Nanobody design against the ribonuclease VapC

VapC is a bacterial ribonuclease, the toxin of a toxin-antitoxin pair. The site was a mostly helical surface with a run of aspartates, a hydrophobic patch and adjoining loops.

Target sequence: MSIPSRCVVDASVGIKLIVCEDLSDQATELLSDPHVALDVPDLFFVECANVLWKKVRRGEYLADDAVGDLADLRDIEPSIVSTADLVERAFLIANAEDISAYDACYVALADSLAVPLVTADDRLAAKLAGTGHRVLTLGEM

Starting nanobody: EVQLVESGGGLVQAGESLRLSCAASGSTFNIKRMGWYRQPPGKQREGVAAIRADDVTAYAESVKGRFAISKANAKNTVYLQMNSLRPEDTAVYYCKVKVGYYHYWGQGTQVTVSS

Predicted structure:
């Protein structure tokens, strides 16, 4: 029930900050809290950029707004870990838990740091329940 | 924490002009961007124009050359000058302001352009 002092966040949490969706207040509280140490794989930024790019292509978002939002994600200054350092462990997790390699990179990072993964993806959290991977959902925080 | 009040909408004929205003109040110390989105009848909300704190502007292709965005920093107010209005510009226009990491939206103001 309490906010962890250190966690990994995935792109589903980053997108809540960017796009003002359900749970955006919770995402903002977590991502702006100076007492919470944040870690992400470098993949995090690419995933957020791709979501924004799709919105821009549809006319739903201005490209200049998207660039500014990506700069804001960088200004949070999470600790960034190369996916090259995660990918072998991520593959084993993806295969064992039947999740994408993309999601597994976040899980691998959280495991390696012995901290929870915070996600806004309830399906991912449900798949990982009872597996020994520490996962918290944004909606339950 | 931030309140936005839009004004300036209304009914006009094609070819005429309108000027929209959006005043931000509250915790406005770190405004990063101000802008306008619109939702035409029966369509998804779409981007119109934005202005950054450093005065760099951006526009949707459909409004370039006709609309001009500006701001008055002392009043925390963003303006949208809409010239050469067309019936397809009919929409609810929403002010959007980014303060720090937070996005704030106005209540919307109706613009109706009759042919």

Numbering is sequential along each chain, not by an antibody scheme. All structures and outcomes here were predicted computationally, and none was tested experimentally. Each round mutated the reference, the best design up to that point.

Round 1 tried A50Y in CDR2, where alanine only grazed the target's Leu62 and Asp65. Predicted binding went sharply down. No reliable pose emerged, perhaps because the ring was too bulky for the space.

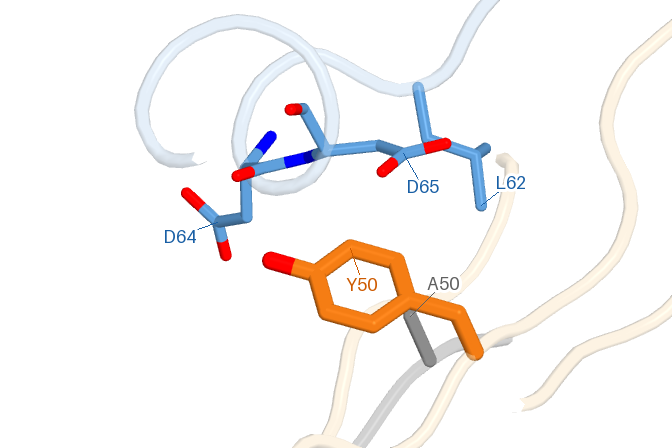
A50Y near the target's Leu62, Asp64 and Asp65, with the old side chain gray, the new one orange and target residues blue. Each close-up shows one of several predicted models, with close polar atoms joined by dashes; only those that persist from model to model count as bonds in the text.

Round 2 replaced the same alanine with proline, A50P. The computed result read as a probable loss in affinity. The pose was again uncertain; proline lacks a backbone NH and may have distorted the strand.

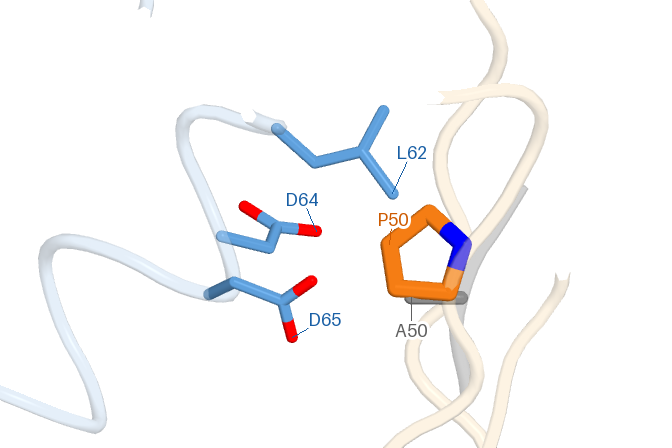
A50P near the target's Leu62, Asp64 and Asp65.

Round 3 paired A58R in CDR2 with Y101F in CDR3. The alanine had rested against the target's Asp64, and the tyrosine against Leu17, Asp72 and Ile76. If these were adopted, the target was expected to be held far more weakly. Without a dependable pose, neither mutation could be singled out.

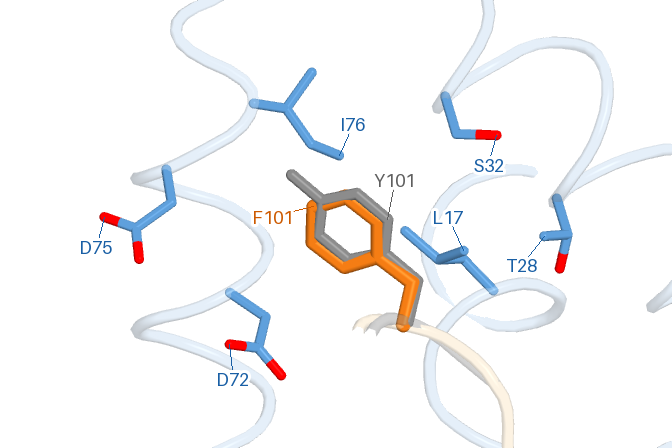
Y101F with the target's Leu17, Asp72 and Ile76.

Round 4 changed that tyrosine alone, Y101L. With it, the binder was predicted to hold the target more firmly, and this became the reference. Leucine lay against the target's Leu17, Ser32 and Asp72, although the binder's Arg33 lost a hydrogen bond to the backbone of target Asp65. A compact aliphatic side chain probably fitted this partly hydrophobic spot better than a ring.

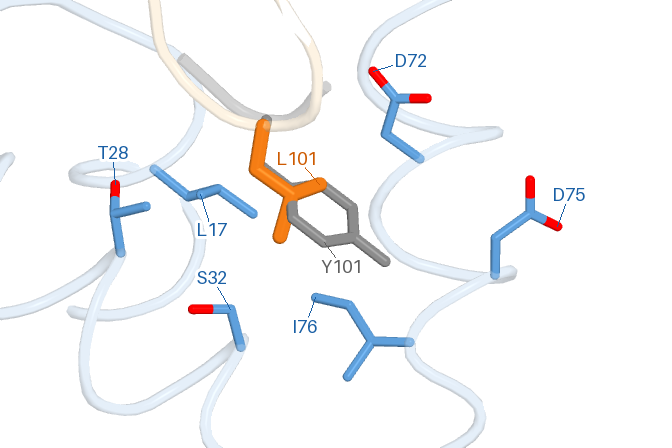
Y101L with the target's Leu17, Ser32 and Asp72.

Round 5 combined L101I, at that leucine, with Y102F, whose tyrosine touched the target's Thr28. The direction of predicted binding was downward. Phenylalanine reached the target's Leu17, Thr28 and Ser32, but isoleucine kept only Asp72. Branching nearer the backbone may have suited the spot less well, though the mutations were not separated.

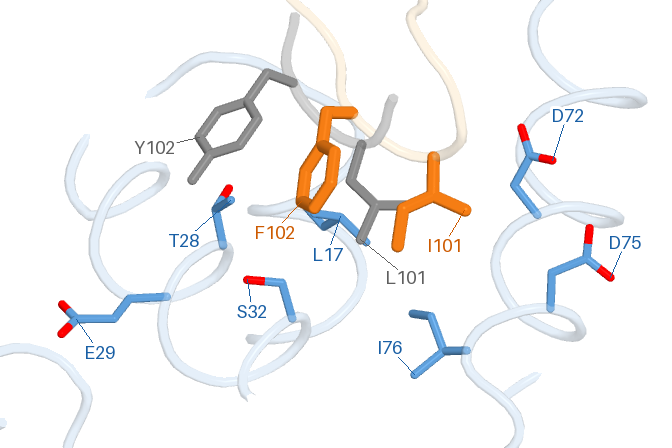
L101I and Y102F with the target's Leu17, Thr28, Ser32 and Asp72.

Round 6 made R33K in CDR1 and K96A in CDR3. The arginine had formed salt bridges with the target's Asp65 and Asp69, while the lysine bridged to Asp65 and hydrogen-bonded to Tyr61. The prediction pointed to a large loss in affinity. No credible pose remained, plausibly because both charged partners of Asp65 were altered at once.

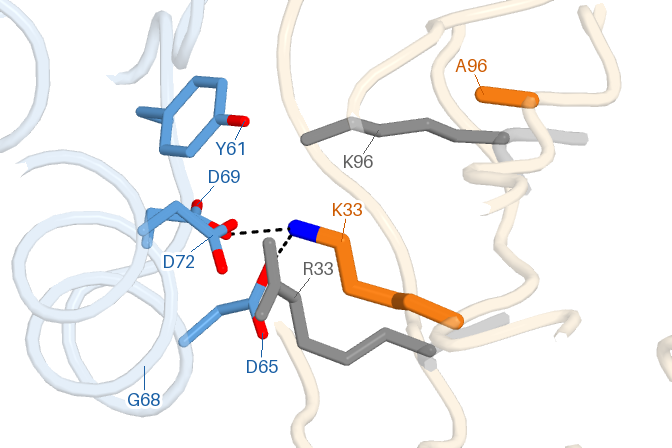
R33K and K96A with the target's Tyr61, Asp65 and Asp69.

Round 7 tried L101A and Y102G, at the residues touching the target's Leu17, Ser32, Asp72 and Thr28. Adopting them was expected to loosen the hold greatly. The binder could not be placed with confidence; such small residues presumably left the patch uncovered and the loop more mobile.

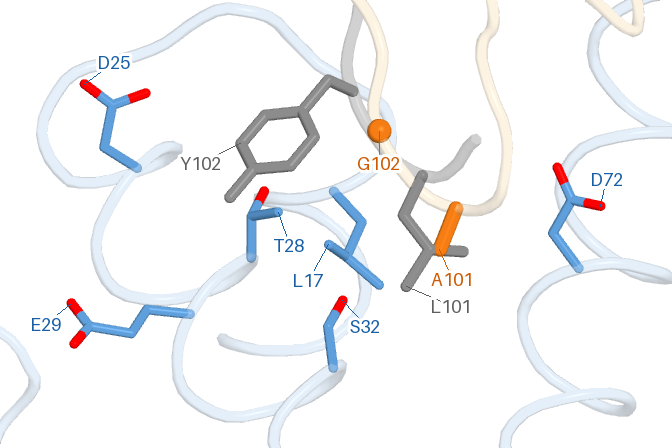
L101A and Y102G with the target's Leu17, Thr28, Ser32 and Asp72.

Round 8 tested K98Y in CDR3, where lysine formed salt bridges with the target's Asp69 and Asp72. The modelled binder held the target far less firmly. Tyrosine hydrogen-bonded to the target's Tyr61 instead, and the binder's framework Tyr37 lost hold of target Leu62. One neutral bond apparently could not replace two charge pairs.

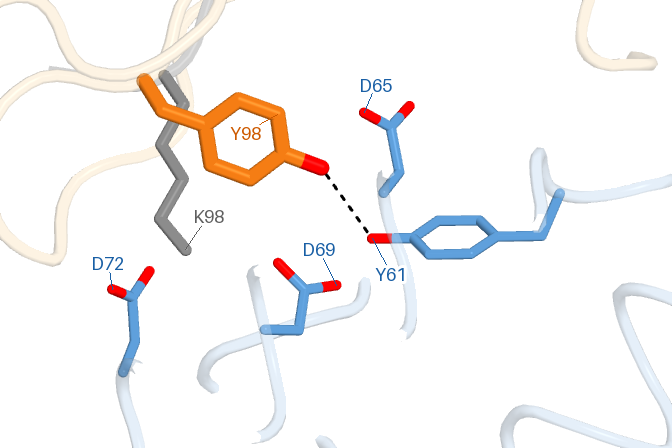
K98Y with the target's Tyr61, Asp69 and Asp72.

Round 9 joined A50N with Y102K. The alanine had been skimming the target's Leu62 and Asp65, and the tyrosine resting on Thr28. Predicted binding moved upward, and both entered the reference alongside Leu101. Asparagine hydrogen-bonded to the target's Asp64, and lysine formed a salt bridge with Asp25. Each gave an acidic group a partner, so either or both could have helped.

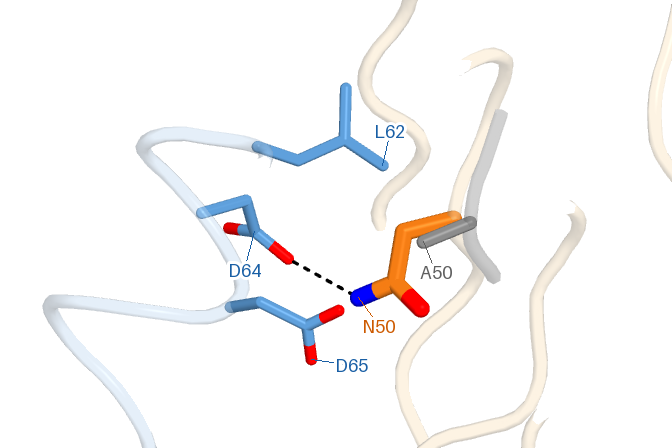
A50N with the target's Leu62, Asp64 and Asp65.

Round 10 made N50S, at the asparagine bonded to the target's Asp64, and H103K in CDR3. The histidine had packed against the target's Ile18 and Cys20 and hydrogen-bonded to Asp69 and the Ile18 backbone. Computed affinity probably fell. Serine bonded to Asp65 instead, and lysine bonded to the Leu17 and Ile18 backbone but missed Cys20. The binder's Arg52 and Lys102 also lost their salt bridges, so the cost may have been spread across the interface.

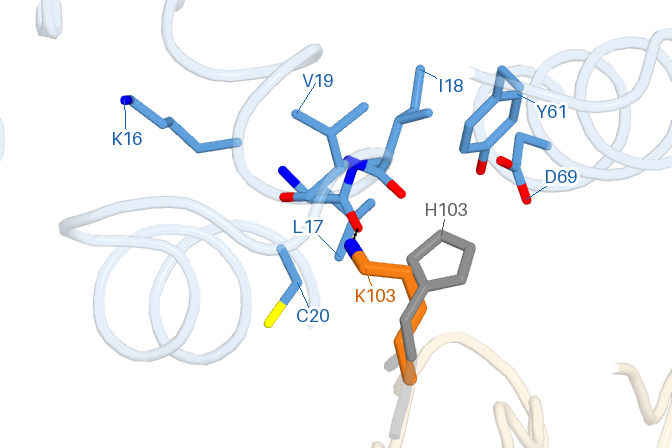
H103K with the target's Leu17, Ile18, Cys20 and Asp69.

Round 11 paired R52K in CDR2 with K96H. The arginine had bridged to the target's Asp64, and the lysine had engaged Tyr61 and Asp65. Were they adopted, the predicted hold would be weaker. Lys52 only brushed Asp64, and His96 made no lasting contact. Both replacements were shorter, and histidine is mostly uncharged, which likely cost the salt bridges.

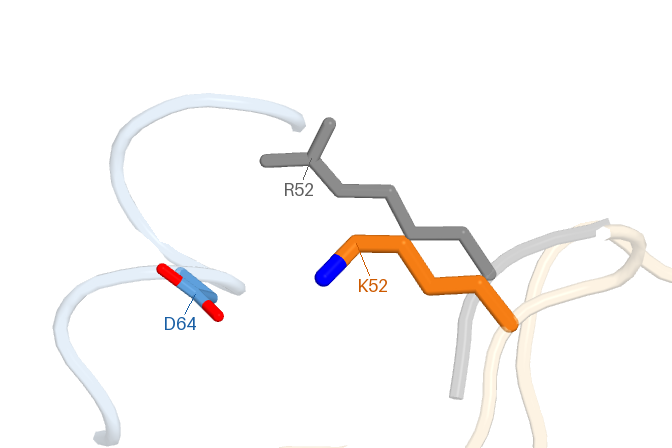
R52K with the target's Asp64.

Round 12 introduced G100Y and L101N in CDR3. The glycine had scarcely met the target's Asp72, while the leucine in this reference covered Leu17, Ser32, Asp72 and Ile76. With these, the binder was predicted to grip much less firmly. No trustworthy pose was found; either bulk in place of glycine or an amide on the hydrophobic patch could have been responsible.

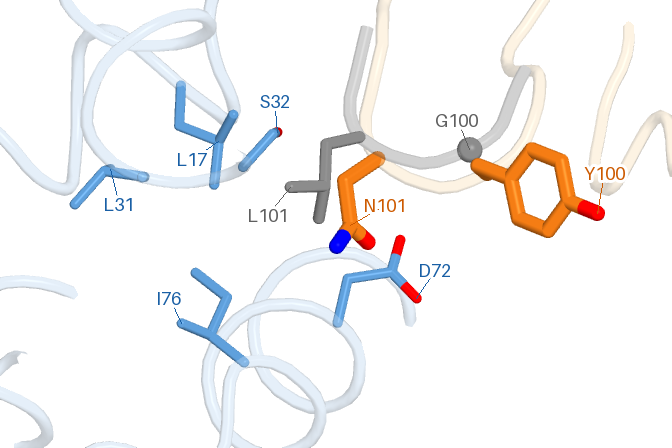
G100Y and L101N with the target's Leu17, Ser32, Asp72 and Ile76.

Round 13 tried R33Q. By then the arginine bridged to the target's Asp65, Asp69 and Asp72 and lay against Gly68. Predicted binding went down. Glutamine managed only a hydrogen bond to Asp65, suggesting that this acidic cluster called for a long, positively charged side chain.

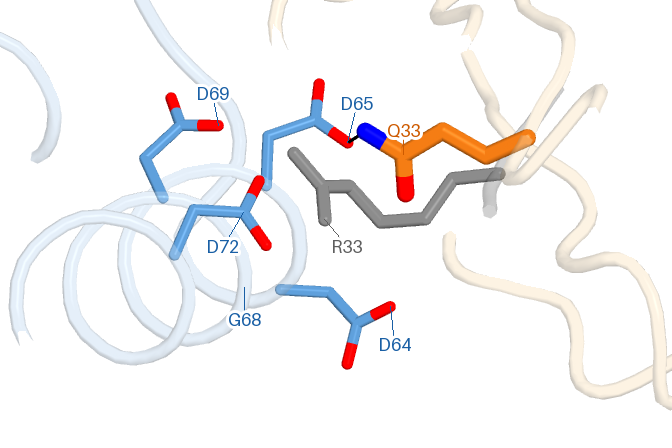
R33Q with the target's Asp65, Gly68, Asp69 and Asp72.

Round 14 combined Y59N in CDR2, where tyrosine lightly touched the target's Leu62, with L101G, at the leucine spanning target Leu17 to Ile76. The likely effect on modelled affinity was a steep loss. The pose was unresolved. Removing the leucine side chain seemed the likelier cause, but it was not tested alone.

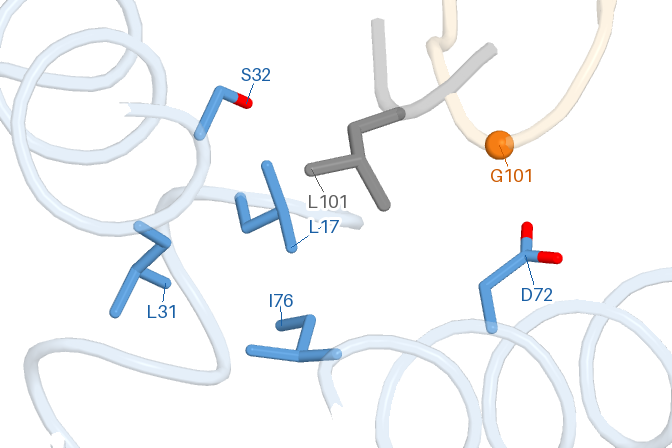
L101G with the target's Leu17, Ser32, Asp72 and Ile76.

Round 15 tested R52F, at the arginine that packed against and bridged to the target's Asp64. If it were adopted, the target was expected to be held much more loosely. Phenylalanine still lay against Asp64 but could not pair with its charge, and the binder's Asn50 lost its bond there too. Leaving that carboxylate without either partner probably explained the drop.

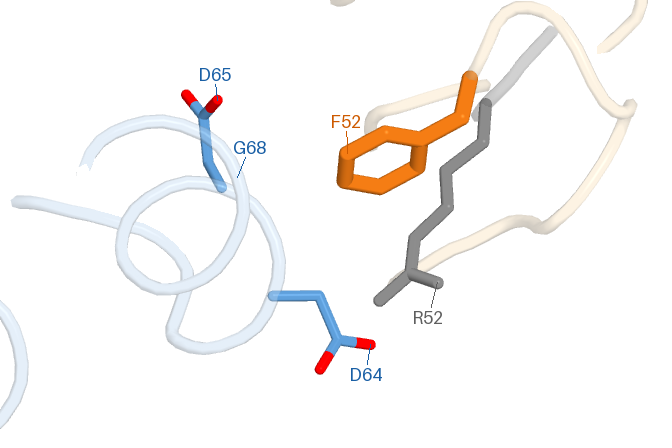
R52F with the target's Asp64, Asp65 and Gly68.

Round 16 made A58H and H103I. The alanine had touched the target's Asp64, and the histidine had packed on Ile18 and Cys20 while hydrogen-bonding to Ile18 and Asp69. With both, the binder held the target more firmly in the prediction, and this became the reference. His58 added a hydrogen bond to Asp64, while Ile103 kept the packing without the polar bonds. The binder's Leu101 also reached target Leu31. Another partner for the aspartate and a better hydrophobic match were both plausible reasons.

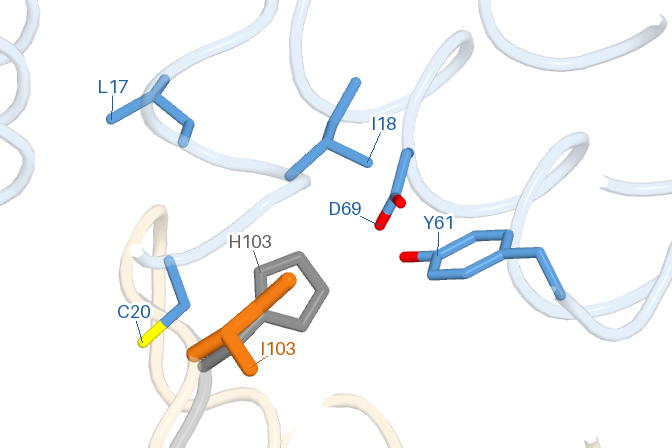
H103I with the target's Leu17, Ile18 and Cys20.

That design was the best overall. It carried A50N, A58H, Y101L, Y102K and H103I, had a confidently modelled interface, and was predicted to bind far better than the start.

Final nanobody: EVQLVESGGGLVQAGESLRLSCAASGSTFNIKRMGWYRQPPGKQREGVANIRADDVTHYAESVKGRFAISKANAKNTVYLQMNSLRPEDTAVYYCKVKVGLKIYWGQGTQVTVSS

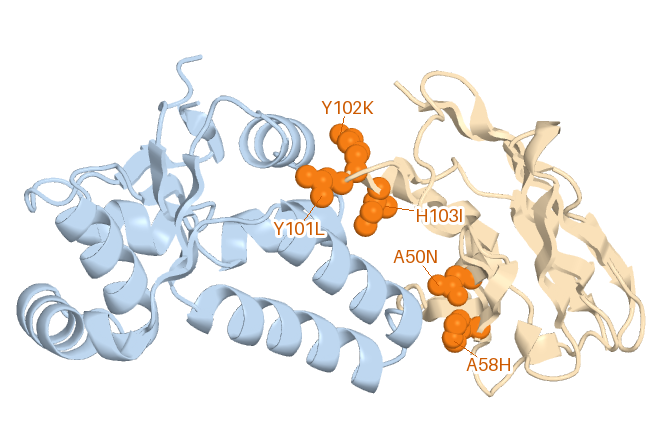
The final complex, with the target pale blue, the binder pale orange and the side chains that differ from the start as orange spheres.

The predictions favored a binder that met the target's aspartates with positive charge: Lys32, Arg33, Lys96 and Lys98 facing target Asp65, Asp69 and Asp72, Arg52 facing Asp64, and Lys102 facing Asp25. Asn50 and His58 added hydrogen bonds around Asp64. The hydrophobic patch was best served by aliphatic side chains, with binder Leu101 on target Leu17, Leu31 and Ile76, and Ile103 on Ile18 and Cys20. The binder's framework Tyr37 and Gly47, never varied, held the target loop from Gly59 to Leu62. The predictions disfavored removing the charge at binder position 33, 52 or 98, and placing tyrosine or proline at 50. Designs that replaced Lys96, or put a tiny or polar residue at 101, also fared poorly, although those mutations always came with another.